Interviewer: A cysteine, the hallmark of its family, sits in the chosen site on this NLP/P60 family protein from Brachybacterium nesterenkovii.

The target sequence is: MSMFPTTASAPVNRRALFALGGVSLAGLAIGAAPEADAAVTGTVNRGGIVSTARGGIGVRYRRGGTSRSGWDCSGFTRWVYSQHGVNLPRTSSAQRRAGRVVSRSAAQPGDLVCWSGHVGIYAGGNHVIDAGNRRTNTSQRKIWGRPRFVRIGG

The starting design, a helical minibinder of 88 residues, is: HMDKKLIKKYLDKVSKRLRKIFKESKDGEDLDELKDEANHVMQDFMQEYLDAVGIGPSDSEYYEVQDIFQEHFDKLVKELLEELKEKQ

Co-folded model of the target and the binder:
């Protein structure tokens, strides 16, 4: 099994922790997090990732962006995971390397869906939520091509 | 219906722009960021084509077009990365 290249307070323990401040139950996610970590929360799970990703539908695509005021493909996934205390790398290729590849049949909602130069959040049911492009903005759509599915965390 | 001549025109636009992006890249350029930029460009041209021919996500042709552009992109980027390695 490979290790995550990112590190820091990122967990080696699943469920554990994003040690500090990374996880929030309130609407103001990360900043409001109590001392509770991913563990307390059992609320930080694949369903939570997908729910947060769906909350981003409609947000404008913006090159270099990483927030709700606009994001690009990897900025979107980074923002989604940050709401659950996980710090993904900035680019889609680095994010692909930040987890372990799983087969399409083993993929679970919340996994990353990775193409060369593009990334989204697996929504289940052969669908991906991704930031789109300047013309379409963040949306849920059918998966195309032959992307890799990457599990972040455990 | 897909428009074969128009698809080729847009794929050529993708090729021209990606070759320019890679040609203008410097030694030490972050290849991950270069790939992200290239994919963004490809997706913009693809969407322009889809808009021009009136193909939307409910049409089966939508996914055919996505596969065509994605396959072209993957081949081209592989070639361009190899060319960068050969130059240095």
């Amino acid at each position: 099994m490979s290790m995550f290249p990112t590190t820091a307070s990122a967990p080696v323990n699943r469920r554990a922790l994003f040690a500090l401040g990374g996880v929030s139950l309130a609407g103001l996610a990360i900043g409001a997090a109590p001392e509770a970590d991913a563990a307390v929360t059992g609320t930080v799970n694949r369903g939570g990732i997908v729910s947060t990703a769906r909350g981003g539908i409609g947000v404008r695509y913006r090159r270099g962006g990483t927030s709700r005021s606009g994001w690009d493909c990897s900025g979107f996934t980074r923002w989604v995971y940050s709401q659950h205390g996980v710090n993904l790398p900035r680019t889609s290729s680095a994010q692909r390397r930040a987890g372990r590849v799983v087969s399409r049949s083993a993929a679970q909602p919340g996994d990353l869906v990775c193409w060369s130069g593009h990334v989204g959040i697996y929504a289940g049911g052969n669908h991906v939520i991704d930031a789109g492009n300047r013309r379409t903005n963040t949306s849920q759509r059918k998966i195309w091509g032959r992307p890799r599915f990457v599990r972040i965390g455990g | 219906h897909m428009d074969k001549k128009l698809i080729k025109k847009y794929l050529d636009k993708v090729s021209k722009r990606l070759r320019k992006i890679f040609k203008e890249s410097k030694d030490g350029e972050d290849l991950d960021e270069l790939k992200d930029e290239a994919n963004h460009v490809m997706q913009d041209f693809m969407q322009e084509y889809l808009d021009a021919v009136g193909i939307g996500p409910s049409d089966s042709e939508y996914y055919e077009v996505q596969d065509i552009f994605q396959e072209h992109f993957d081949k081209l980027v592989k070639e361009l990365l190899e060319e960068l390695k050969e130059k240095q």

How do the two meet?

Designer: The binder's second and third helices lie across the site around target C73. Every structure and binding effect here is a computed estimate, with no experimental test behind it. Each trial is compared with the parent, the best design so far.

Interviewer: What does the substitution F73Y do in the binder's third helix?

Designer: The predicted effect is positive, and this becomes the parent. Phenylalanine rests against target S116. Tyrosine keeps that contact and adds a hydrogen bond to the S116 backbone, while binder N39 gains contact with target H118. The added hydroxyl probably helps by anchoring a ring that already fits.

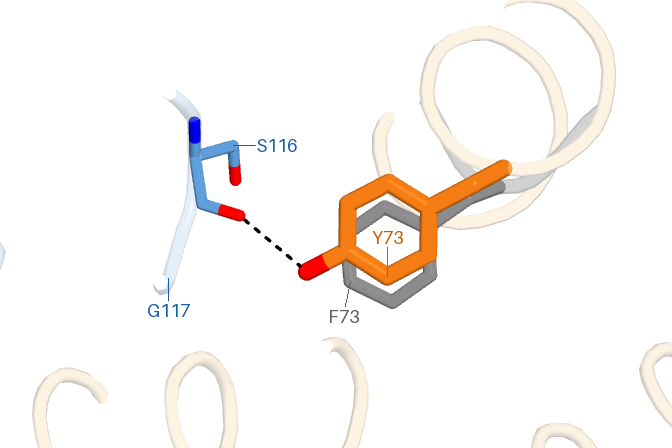
F73Y is shown beside target S116 and G117, with the old side chain gray, the new one orange and target residues blue. Throughout, dashed lines are the polar contacts of just the one model drawn; the text goes by what most predictions agree on, which may be fewer bonds.

Interviewer: And Q47L, in the second helix?

Designer: It is far inferior by the score. Glutamine lies against target R135 and T136, whereas leucine touches N133 and R135. Binder H40 also loses contact with target R134, and binder Y62 its hydrogen bond to target R141. A hydrocarbon side chain may sit poorly on this polar loop.

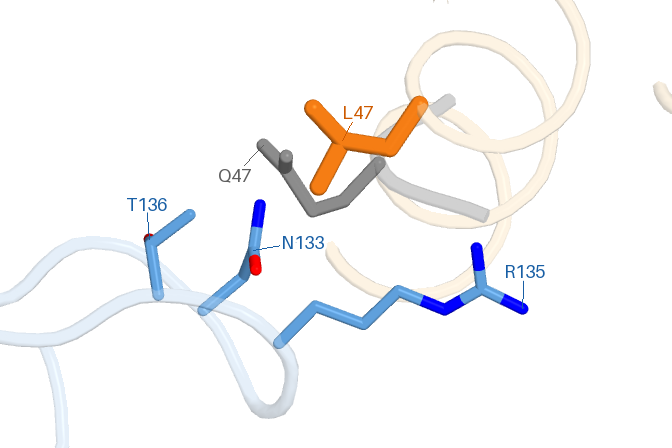
Q47L is shown with target N133, R135 and T136.

Interviewer: What about K85R, near the end of the third helix?

Designer: The predicted effect is about neutral, so the parent keeps lysine. Neither side chain makes lasting contact with the target, which probably explains the indifference.

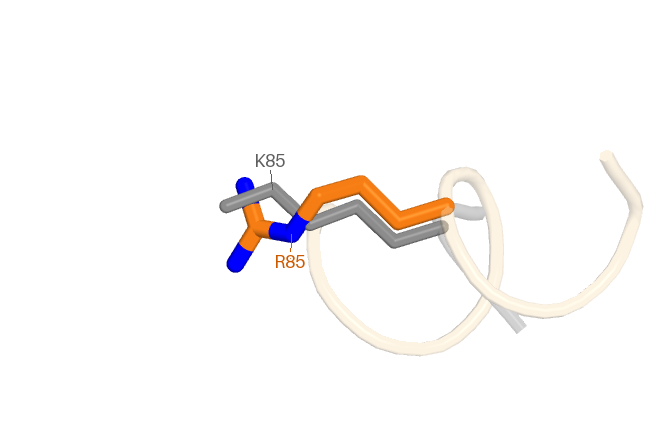
K85R is shown with no target residue near enough to draw.

Interviewer: How does Q66D fare in that helix?

Designer: It is much less likely to bind, by the model. Glutamine leans on target W144, but with aspartate the binder has no reliable placement. I infer that a shorter, charged side chain is a poor partner for the tryptophan ring.

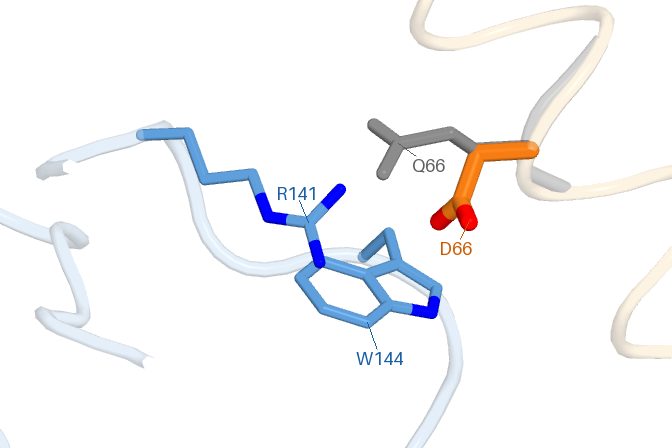
Q66D is overlaid on the earlier design's pose, near target R141 and W144.

Interviewer: What happens with N39Q, in the second helix?

Designer: That is computed to be strongly unfavorable. Asparagine hydrogen bonds to the backbone of target S116 and nestles against G117 and H118. Glutamine leaves the complex uncertain, perhaps because its extra carbon carries the amide past its partner.

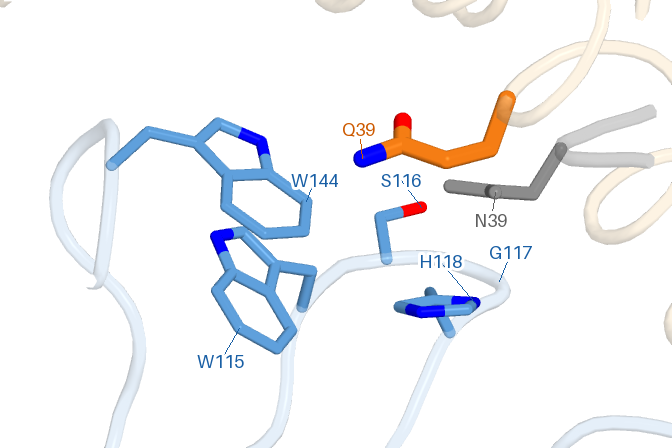
N39Q appears among target W115, S116, G117, H118 and W144.

Interviewer: And D36S, one turn earlier?

Designer: The predicted effect is large and negative. Aspartate hydrogen bonds to both the backbone and side chain of target S92, and with serine no dependable arrangement emerges. A short, neutral hydroxyl probably cannot replace the carboxylate's grip.

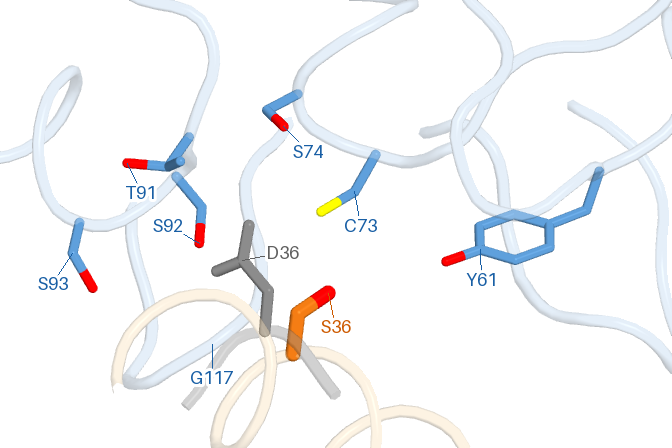
D36S is shown with target residues including C73, S74 and S92.

Interviewer: What does E48Y do, farther along that helix?

Designer: By the score, it is far inferior. Glutamate and tyrosine both lie against target R135, so the contacts alone don't explain the drop. Losing a negative charge beside arginine is a plausible cause.

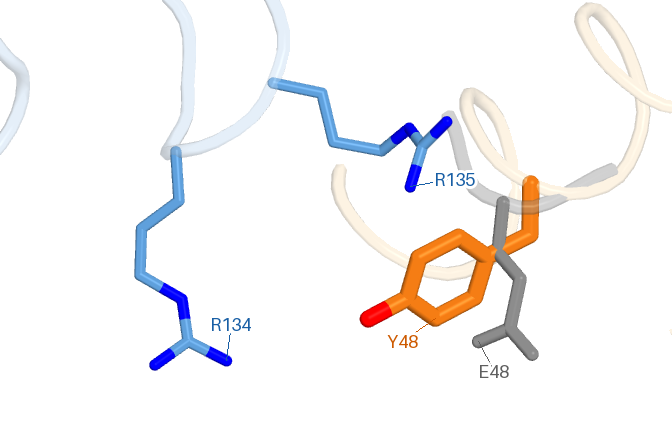
E48Y appears beside target R134 and R135.

Interviewer: How about Q43F, in the middle of the second helix?

Designer: By the model, the variant is far less likely to bind. Glutamine only grazes target N133, R141 and W144, yet phenylalanine leaves the binder without a convincing position. There may be too little room for a rigid, nonpolar ring.

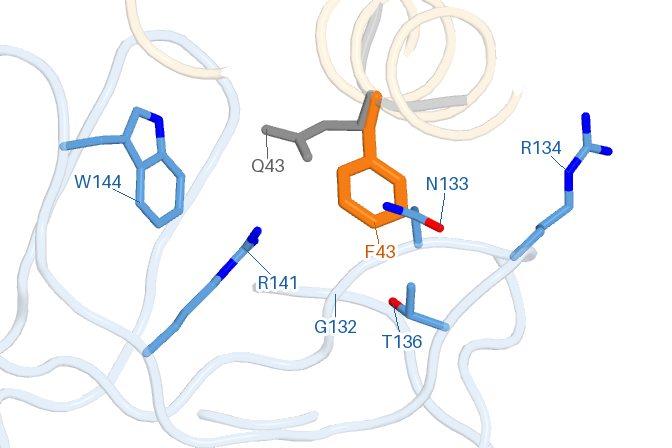
Q43F is overlaid on the earlier design's pose, with target residues including N133, R141 and W144.

Interviewer: And D51E, late in the same helix?

Designer: It is computed to be highly unfavorable. Both acids form a salt bridge with target R135, although the distant binder K35 loses its hydrogen bond to target S93. The longer side chain might shift the helix, but the contacts don't clearly account for so large an effect.

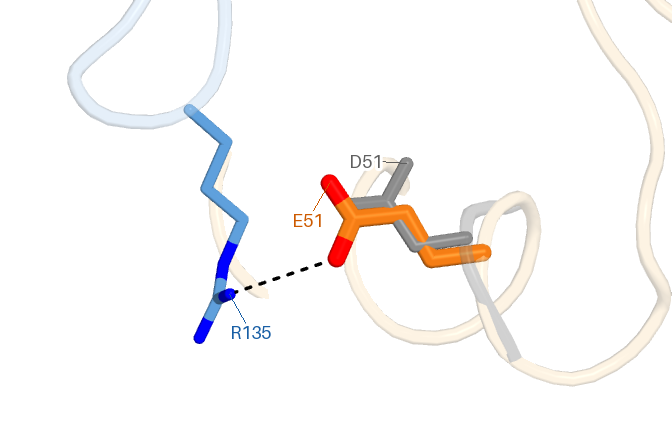
D51E is shown next to target R135.

Interviewer: What comes of N39T?

Designer: Its predicted effect is strongly negative. The model finds no trustworthy placement, where asparagine bonds to the backbone of target S116. Threonine is shorter and branched, so together with N39Q this suggests a need for an amide at just asparagine's reach.

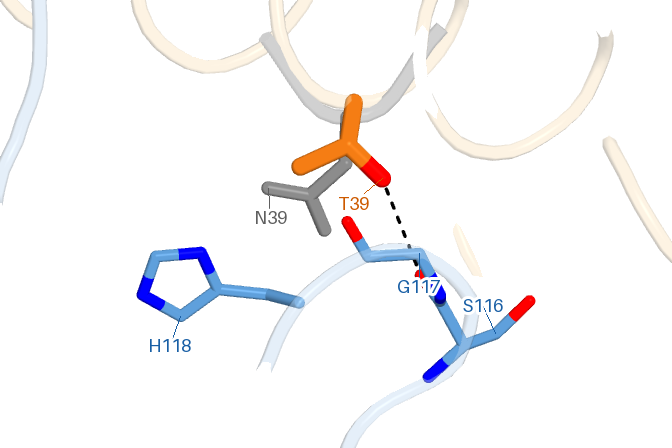
N39T appears with target S116, G117 and H118.

Interviewer: How does E48W compare with the parent?

Designer: It is far inferior by the score. Glutamate touches target R135, while tryptophan makes no persistent target contact. Both aromatic replacements remove charge and add bulk, and either change could be responsible.

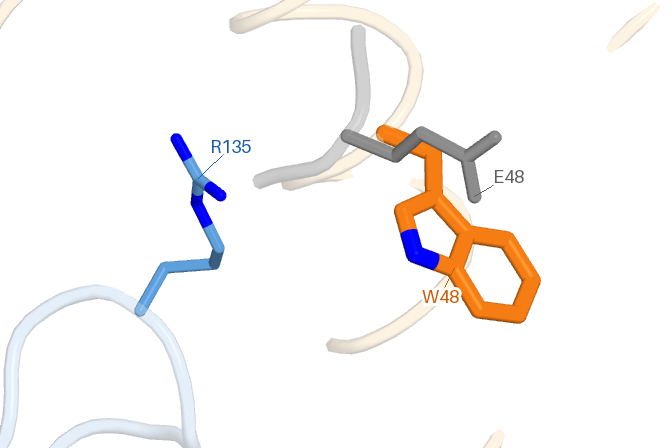
E48W is shown with target R135.

Interviewer: And D36H?

Designer: The design becomes much less likely to bind, by the model, and its position on the target is unresolved. Histidine is bulkier and lacks the negative charge, so it probably cannot reproduce aspartate's bonds to target S92.

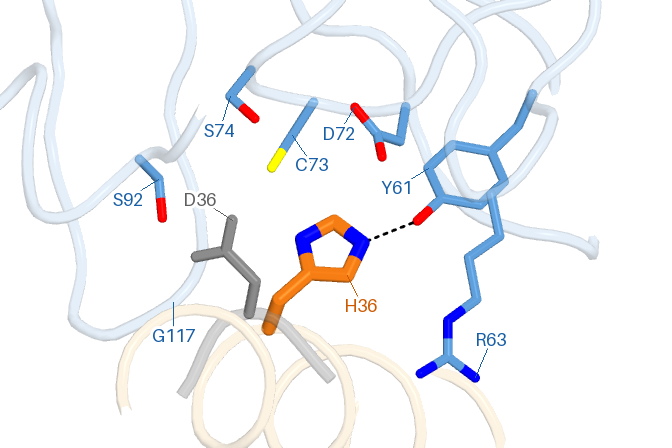
D36H appears among target residues including Y61, D72, C73 and S92.

Interviewer: What does Q47W do?

Designer: It is computed to be unfavorable. Tryptophan keeps glutamine's contacts with target R135 and T136, and binder Q43 gains a hydrogen bond to target N133. However, binder N39, H40 and E48 lose contact with target H118, R134 and R135, respectively. Like leucine, it may fit this polar loop less well and disturb contacts elsewhere.

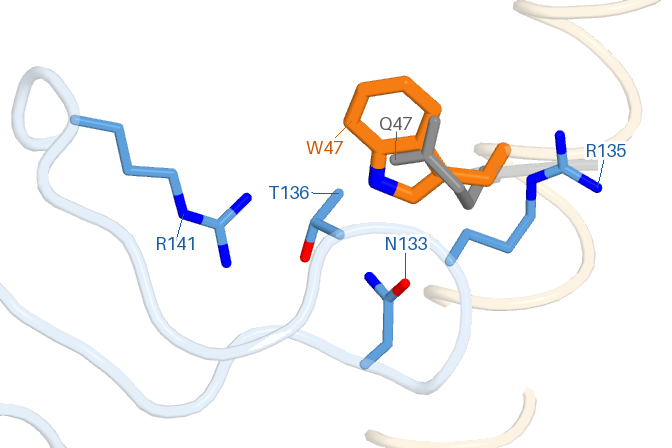
Q47W is shown with target N133, R135, T136 and R141.

Interviewer: What about D36P?

Designer: The predicted effect is sharply negative, with no well-defined complex. Proline cannot make aspartate's bonds to target S92 and may also distort the helix. The missing carboxylate is what it shares with serine and histidine, making that the likeliest common cause.

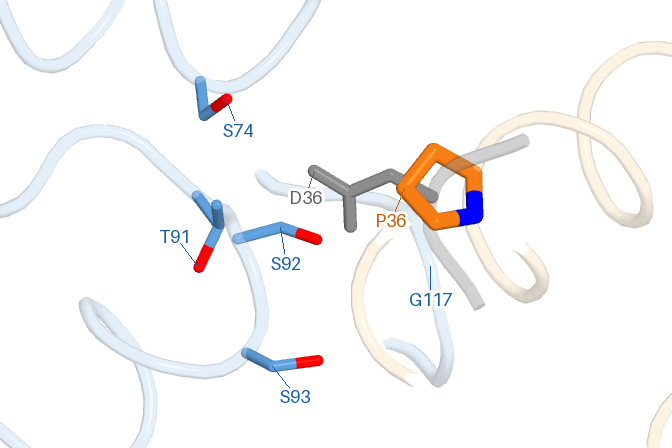
D36P appears near target S74, T91, S92, S93 and G117.

Interviewer: And its neighbor, K35G?

Designer: It is about level by the score, and the parent stays. Lysine's hydrogen bond to target S93 disappears, and glycine merely brushes target G117. That bond seems dispensable, so its loss is unlikely to explain D51E.

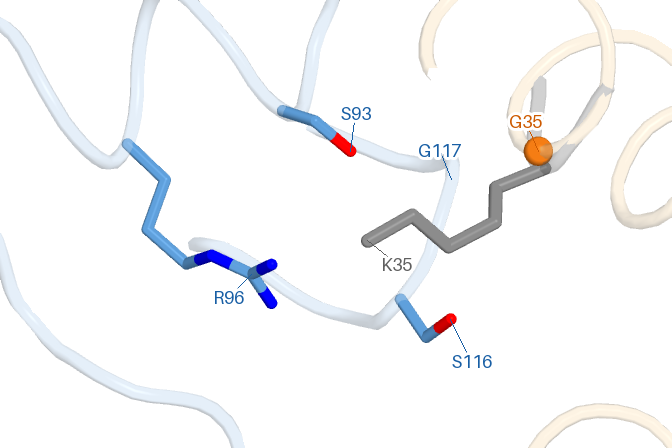
K35G is shown with target S93, R96, S116 and G117.

Interviewer: How does Q66Y fare?

Designer: It is computed to be very unfavorable. Glutamine rests on target W144, whereas the tyrosine variant cannot be placed with confidence. Since a small acid and a large ring both do badly, a neutral side chain of glutamine's size may fit best.

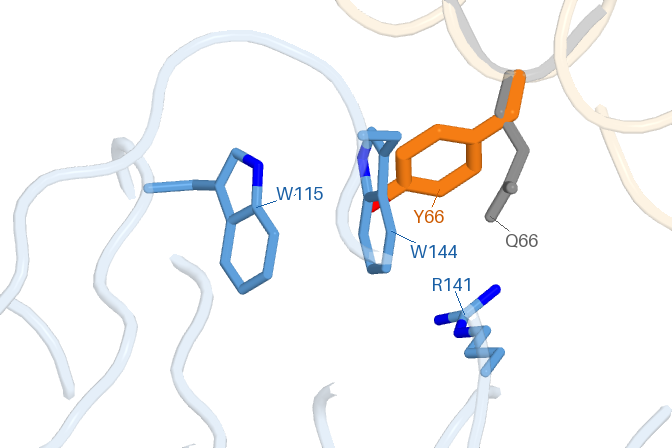
Q66Y is overlaid on the earlier design's pose, beside target W115, R141 and W144.

Interviewer: What happens with K35I?

Designer: The design is more likely to bind, by the model, and becomes the parent. Isoleucine trades lysine's hydrogen bond to target S93 for glancing contacts with S93, S116 and G117, while binder H40 loses contact with target R134. These changes don't readily explain the gain. A compact hydrophobic group may fill space that glycine leaves empty and flexible lysine occupies loosely.

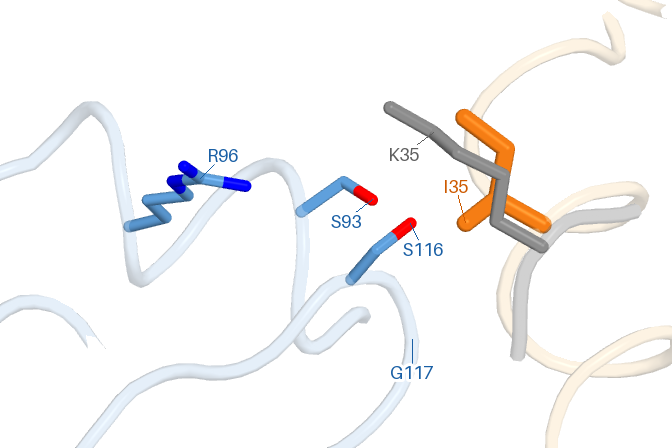
K35I appears with target S93, R96, S116 and G117.

Interviewer: Which design is best overall?

Designer: F73Y+K35I, which is far superior to the start by the score.

Its sequence is: HMDKKLIKKYLDKVSKRLRKIFKESKDGEDLDELIDEANHVMQDFMQEYLDAVGIGPSDSEYYEVQDIFQEHYDKLVKELLEELKEKQ

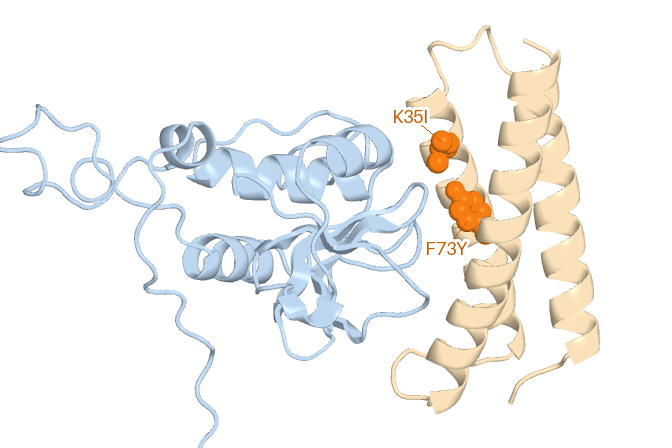
The whole complex shows the target in pale blue and the binder in pale orange, with the F73Y+K35I side chains as orange spheres.

Interviewer: So what does this target want from a binder?

Designer: The predictions favor closely fitted polar side chains. On the second helix, that means aspartate at 36 for target S92, asparagine at 39 for the target S116 backbone, and glutamines at 43 and 47 by the target loop from N133 to T136. Near target R135, they prefer glutamate at 48 and the shorter aspartate at 51. Isoleucine is favored at binder position 35.

On the third helix, they favor glutamine at 66 against target W144 and tyrosine at 73 bonding to the target S116 backbone. Binder D32 and D44 also form modeled salt bridges with target R97 and R134, though no trial tests them.

The predictions argue against aromatic rings at binder positions 43, 47, 48 and 66, leucine at 47, and removing the carboxylate at 36. They also disfavor shortening 39 or 66 to threonine or aspartate, respectively, and adding even one carbon at 39 or 51.